# Fitting an antibody Fv to a mixed surface on ribosomal protein S27A

This site on 40S ribosomal protein S27A, from Pentapetalae, sets hydrophobic and aromatic side chains beside acids and lysines. A binder must cover the greasy patches without leaving nearby charges buried and unpaired. All structures and outcomes here are model predictions, and experiments could disagree.

Target: MHKYDEALQEGMCCVVNGIFVKTSSGKTIALEVKCSDTIGNVKAMIQNKEGISPDEQVVIFNKMVPEDIDTLTYFYIKNESTLTLITKSKGDANICPDL

Starting Fv: VH: QVQLQQPGTELVKPGASVKLSCKASGYTFTYSDMHWVKQRPGQGLEWIGHIYPLIGLTNYNEKFKRMATLTVDKSSSTAYMQLSSLTSEDSAVYYCARPLGSGTSELDYWGQGTSVTVSS VL: EIQMTQTTSSLSASLGDRVTISCRASQDVHKRVNWYQQKPDGTVKLLIYYASNLASGVPSRFSGSGSGTDYSLTISNLEQEDIATYFCQQFGPTSSTFGGGTKLEIK

H: and L: mark the binder's heavy and light chains, each numbered sequentially; unprefixed residues belong to the target.

Initially, CDR-H2 covers the strand residues Val58, Ile60 and Ile86, CDR-H3 and CDR-L2 meet Glu67, and CDR-L1 and CDR-L3 gather around Tyr74. This design is the first lead.

## Step 1: H:Phe57, H:Phe103, L:Trp32

Phenylalanine in place of both H:Leu57 and H:Gly103, with tryptophan in place of L:Arg32, makes predicted binding much weaker. No reliable pose emerges. Tryptophan cannot reproduce the arginine's salt bridge to Asp70, one plausible cost among three changes.

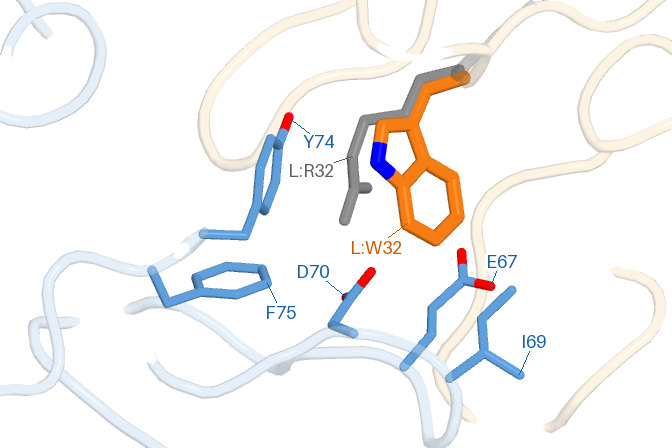
Tryptophan (orange) in place of L:Arg32 (gray), overlaid on the earlier pose near target Asp70 and Tyr74 (blue). Each close-up shows one of several predicted models, with close polar atoms joined by dashes; only those that persist from model to model count as bonds in the text.

## Step 2: H:Trp52, H:Tyr103

For modelled binding, tryptophan in place of H:Tyr52 with tyrosine in place of H:Gly103 is detrimental. The original residues rest on Val58 and graze Glu67, respectively. Larger rings may crowd the interface, but the variant's placement is uncertain.

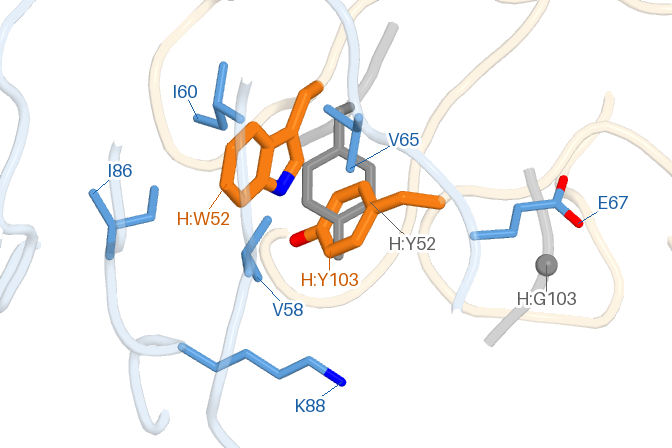
H:Trp52 and H:Tyr103 with Val58, Val65 and Glu67.

## Step 3: H:Thr103, H:Lys105, L:Leu30

Introduced together, threonine in place of H:Gly103, lysine in place of H:Ser105 and leucine in place of L:His30 improve predicted binding. This becomes the current lead.

The pose moves, and two CDR-H3 positions that only brushed Glu67 now engage: the threonine meets Val65, and the lysine gives Glu67 a salt bridge and a backbone hydrogen bond. H:Thr104 loses its hydrogen bonds to that acid, while the leucine keeps the Tyr74 contact. Charge pairing plausibly helps, though no mutation is isolated.

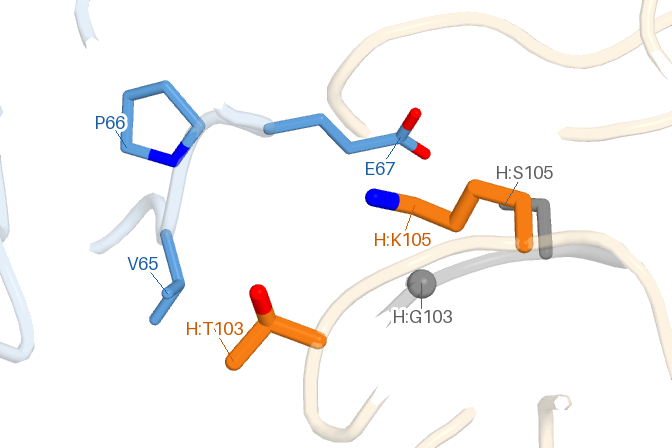
H:Thr103 and H:Lys105 near Val65 and Glu67, with the old binder overlaid on the new pose.

## Step 4: H:Thr54, L:Tyr95

Given threonine in place of H:Leu54 and tyrosine in place of L:Ser95, the variant is expected to bind far less well than the current lead. It has no dependable pose. The leucine only skims Ile86 and the serine has no lasting contact, so contacts leave the loss unexplained.

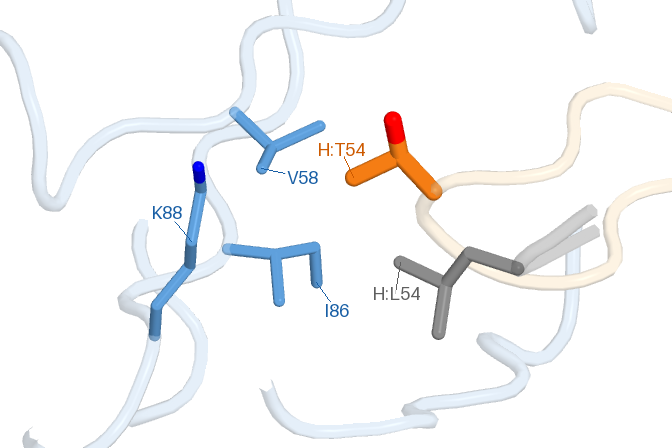
H:Thr54 with Val58, Ile86 and Lys88.

## Step 5: H:Pro26, H:Arg31, L:Arg92

Proline in place of H:Gly26, with arginine in place of both H:Tyr31 and L:Gly92, greatly loosens the predicted grip. The pose is unresolved. An arginine may be repelled by Lys88, where the tyrosine lay, and replacing glycines may strain the backbone.

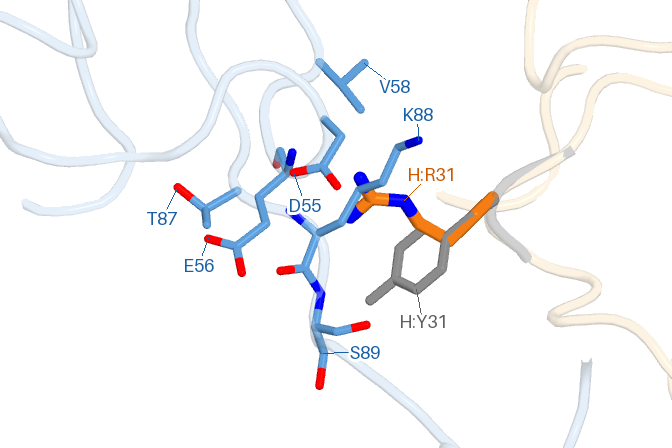
H:Arg31 near Lys88 and Ser89, overlaid on the earlier pose.

## Step 6: H:Asn31, L:Glu95

For computed binding, asparagine in place of H:Tyr31 with glutamate in place of L:Ser95 is roughly neutral. In a shifted pose, asparagine keeps the Lys88 contact but drops the tyrosine's packing and hydrogen bond with Ser89. L:Glu95 finds no partner. The ring appears dispensable.

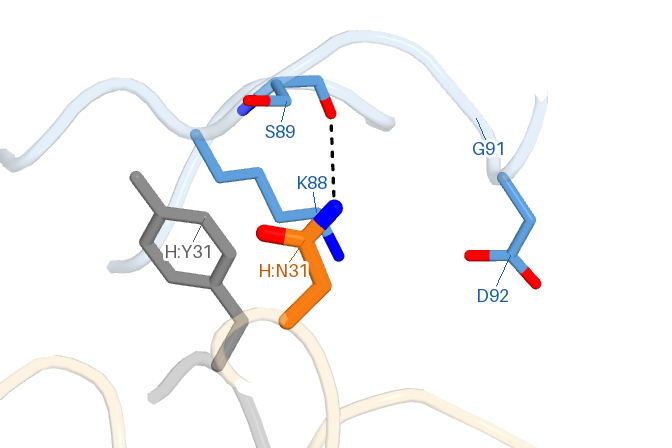
H:Asn31 with Lys88 and Ser89.

## Step 7: H:Asn31, L:Phe28, L:Met50

Asparagine in place of H:Tyr31, phenylalanine in place of L:Asp28 and methionine in place of L:Tyr50 severely impair predicted binding. No trustworthy pose results. The asparagine was just tolerated, so suspicion falls on the light chain: L:Asp28 has no steady contact, but methionine lacks the hydroxyl that L:Tyr50 offers Glu67.

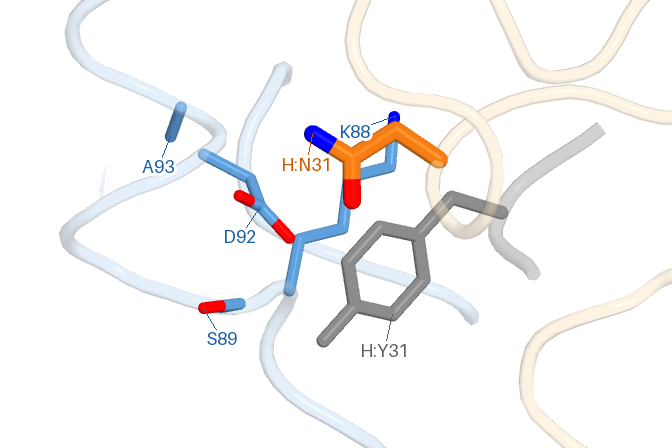
H:Asn31 with Lys88, Ser89 and Asp92.

## Step 8: L:Ile29, L:Pro50, L:Ala92

With isoleucine in place of L:Val29, proline in place of L:Tyr50 and alanine in place of L:Gly92, predicted binding falls short of the current lead. The binder shifts, and proline retains neither the Glu67 hydrogen bond nor the Ile69 packing. This seems the likeliest cause, since the other positions make little or no contact before or after.

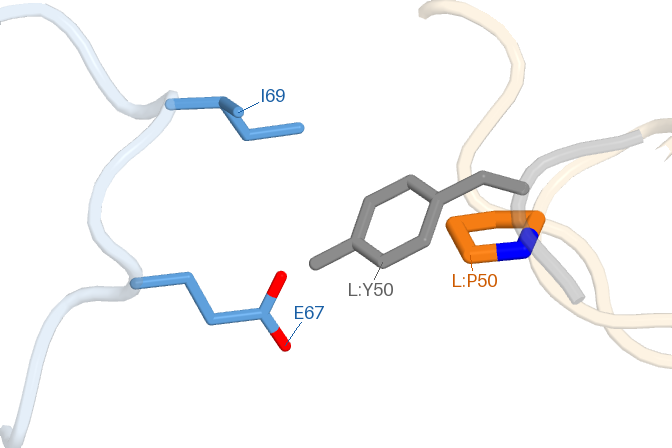
L:Pro50 with Glu67 and Ile69.

## Step 9: H:Gln106, L:Tyr31, L:Arg93

Glutamine in place of H:Glu106, tyrosine in place of L:Lys31 and arginine in place of L:Pro93 make the modelled binder hold much more tightly. All three enter the current lead.

Glutamine removes a negative charge beside Glu67, and the tyrosine reaches Tyr4 from a previously idle position. Proline touched Tyr74 and Phe75; arginine adds Met64 and Tyr76, hydrogen-bonding to Tyr76 and the Tyr74 backbone. Its long stem and polar tip seem suited to this aromatic patch. As the pose adjusts, H:Thr104 regains its bonds to Glu67 and L:Tyr50 loses its own.

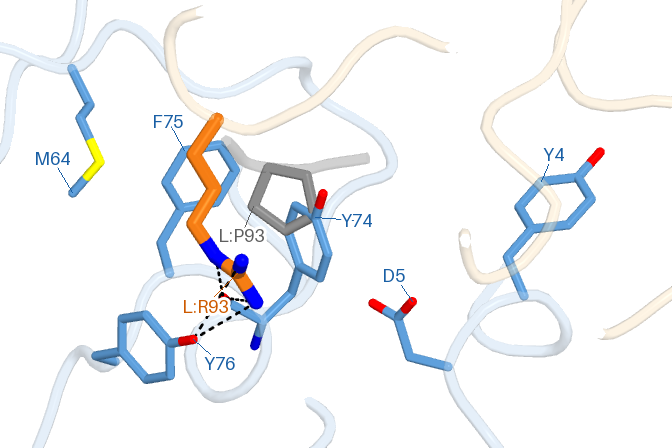
L:Arg93 with Met64, Tyr74, Phe75 and Tyr76.

## Step 10: H:Met52, L:Met93

Methionine in place of both H:Tyr52 and L:Arg93 is detrimental to predicted binding. H:Met52 trades Val58 for Val65. L:Met93 touches the same four residues as arginine but forms neither hydrogen bond, suggesting that the polar tip matters, although the heavy-chain mutation may contribute.

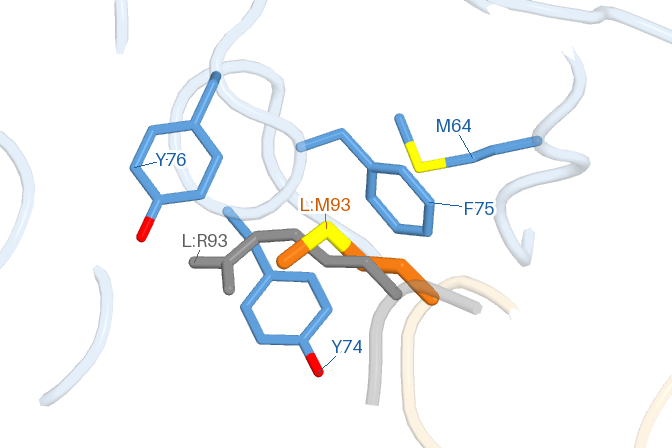
L:Met93 with Met64, Tyr74, Phe75 and Tyr76.

## Step 11: H:Leu31, H:Ile56, L:Ile94

Leucine in place of H:Tyr31, with isoleucine in place of both H:Gly56 and L:Thr94, has little effect on computed binding. The Lys88 and Met64 contacts persist, and H:Ile56 stays clear of the target. New CDR-H2 hydrogen bonds to Lys63 bring no net gain, and the current lead stands.

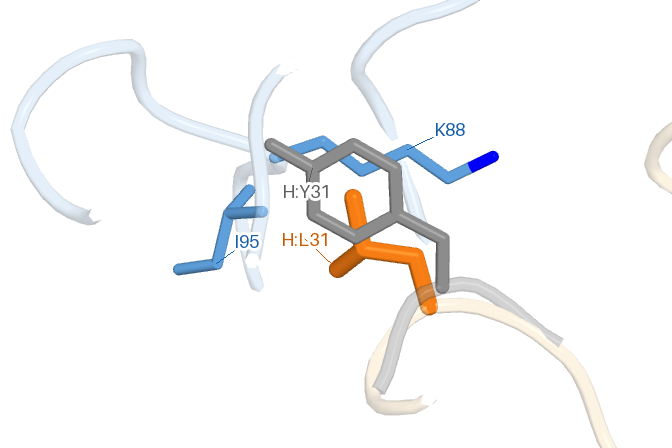
H:Leu31 near Lys88, with the old binder overlaid on the new pose.

## Step 12: H:Trp31, H:Asp105, L:Phe50

Given tryptophan in place of H:Tyr31, aspartate in place of H:Lys105 and phenylalanine in place of L:Tyr50, expected binding drops far below the current lead. The complex cannot be placed with confidence. Aspartate would bring negative charge toward Glu67, and phenylalanine lacks the hydroxyl now bonded to Asp70; either could hurt.

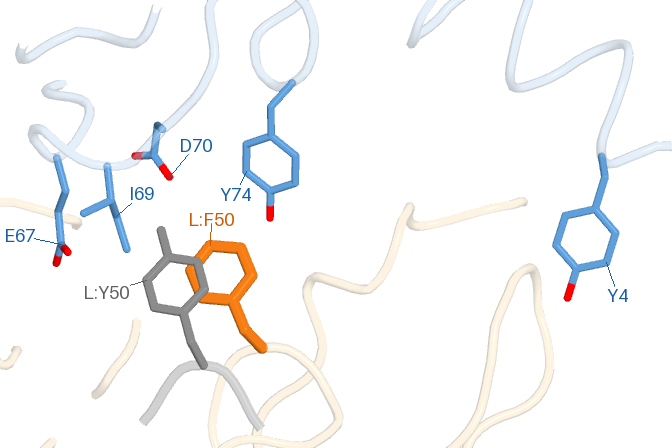
L:Phe50 with Tyr4, Glu67, Ile69 and Asp70.

## Step 13: H:Gly103, H:Glu106, L:His30

Restoring glycine in place of H:Thr103, glutamate in place of H:Gln106 and histidine in place of L:Leu30 weakens predicted binding. Like charges again meet at Glu67, and histidine contacts Glu6 where leucine covered Leu8 and Tyr74. The altered pose also costs H:Lys105 its hydrogen bond to the Val65 backbone.

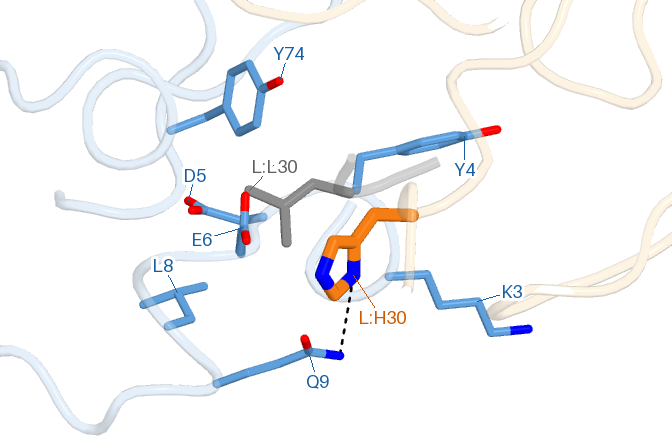
L:His30 with Glu6, Leu8 and Tyr74.

## Step 14: H:Phe55, H:Gly103

For modelled binding, phenylalanine in place of H:Ile55 with glycine in place of H:Thr103 is strongly detrimental. The ring still meets Ile60, but the binder moves, parting H:Leu54 from Ile86 and H:Lys105 from Val65. The latter loss recurs from the previous step, so glycine may share responsibility with the bulkier ring.

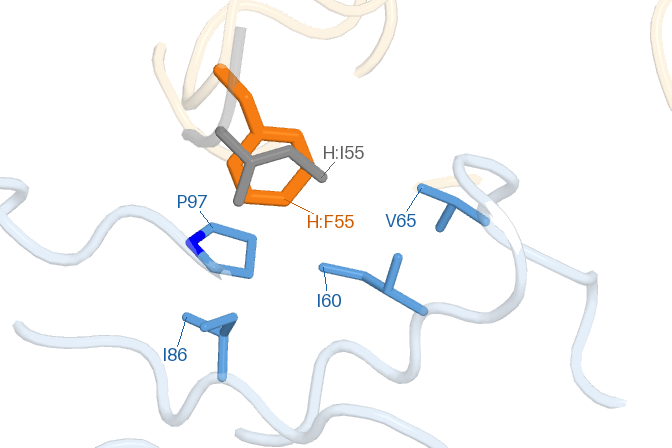
H:Phe55 with Ile60, Val65 and Ile86.

## Step 15: L:Phe50, L:Val92, L:His93

Phenylalanine in place of L:Tyr50, valine in place of L:Gly92 and histidine in place of L:Arg93 sharply impair predicted binding. No credible pose remains. The Asp70 hydrogen bond is no longer possible, and histidine probably lacks arginine's reach across the aromatic patch.

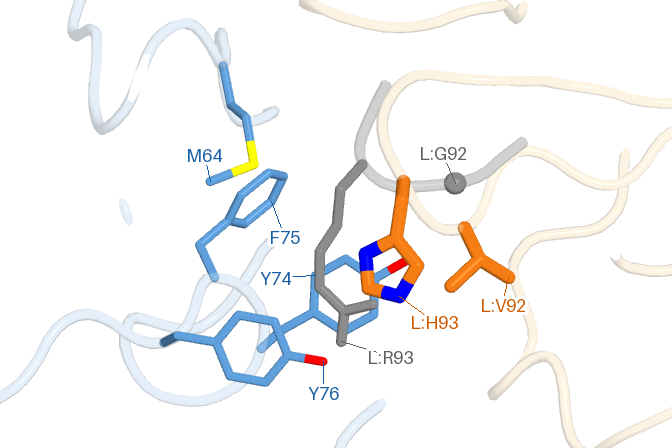
L:His93 and L:Val92 near Met64, Tyr74 and Tyr76, overlaid on the earlier pose.

## Step 16: L:Glu32, L:Leu94

With glutamate in place of L:Arg32 and leucine in place of L:Thr94, the variant is expected to trail the current lead badly. In a displaced pose, glutamate still contacts Tyr74, but the salt bridges to Asp5 and Asp70 vanish. Leucine keeps the Met64 contact, making charge reversal the likelier cause.

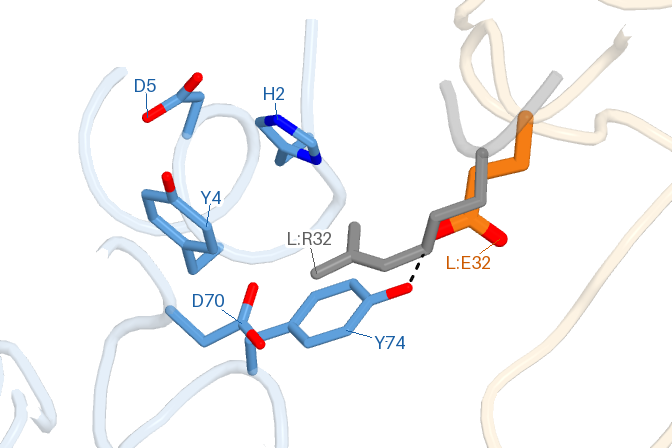
L:Glu32 with Asp5, Asp70 and Tyr74.

## Step 17: H:Tyr32, L:Ser94

Tyrosine in place of H:Ser32 and serine in place of L:Thr94 tighten predicted binding, and both are kept. The tyrosine has no steady target contact and the serine draws back from Met64, so the benefit may be indirect. Elsewhere, H:Ser102 bonds to Lys88, H:Asn59 bonds to the Lys63 backbone, and H:Ile55 moves from Ile60 to Ile86, while H:Thr104 loses its Glu67 hydrogen bonds.

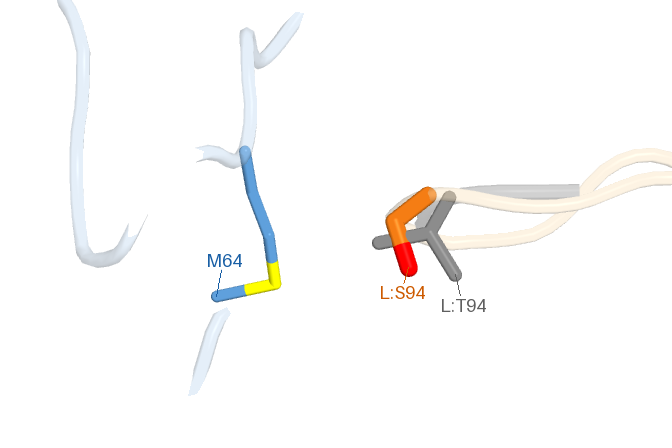
L:Ser94 with Met64.

## What the predictions favor

The best design combines steps 3, 9 and 17. Its modelled interface is confident, and it is predicted to bind far better than the start.

Final Fv: VH: QVQLQQPGTELVKPGASVKLSCKASGYTFTYYDMHWVKQRPGQGLEWIGHIYPLIGLTNYNEKFKRMATLTVDKSSSTAYMQLSSLTSEDSAVYYCARPLGSTTKQLDYWGQGTSVTVSS VL: EIQMTQTTSSLSASLGDRVTISCRASQDVLYRVNWYQQKPDGTVKLLIYYASNLASGVPSRFSGSGSGTDYSLTISNLEQEDIATYFCQQFGRSSSTFGGGTKLEIK

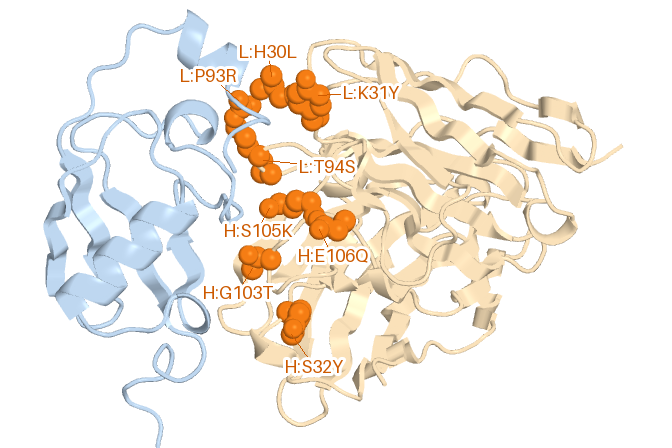
The final complex, target pale blue and binder pale orange, with side chains that differ from the start as orange spheres.

Because mutations came in groups, these preferences are inferences. Around Glu67 and Asp70, the predictions favor hydrogen-bond donors and positive charge: L:Arg32, L:Tyr50 and H:Lys105, with neutral glutamine at H:106. The patch of Met64, Tyr74, Phe75 and Tyr76 suits L:Arg93, which both packs and hydrogen-bonds, with L:Leu30 alongside Tyr74.

The hydrophobic strands suit H:Tyr52 and the aliphatic H:Leu54, H:Ile55 and H:Leu57, while H:Thr103 covers Val65. H:31 and L:94 tolerate some variety.

The predictions argue against acids facing Glu67 or Asp70, removing the L:Tyr50 hydroxyl, and adding larger rings to CDR-H2 or H:103.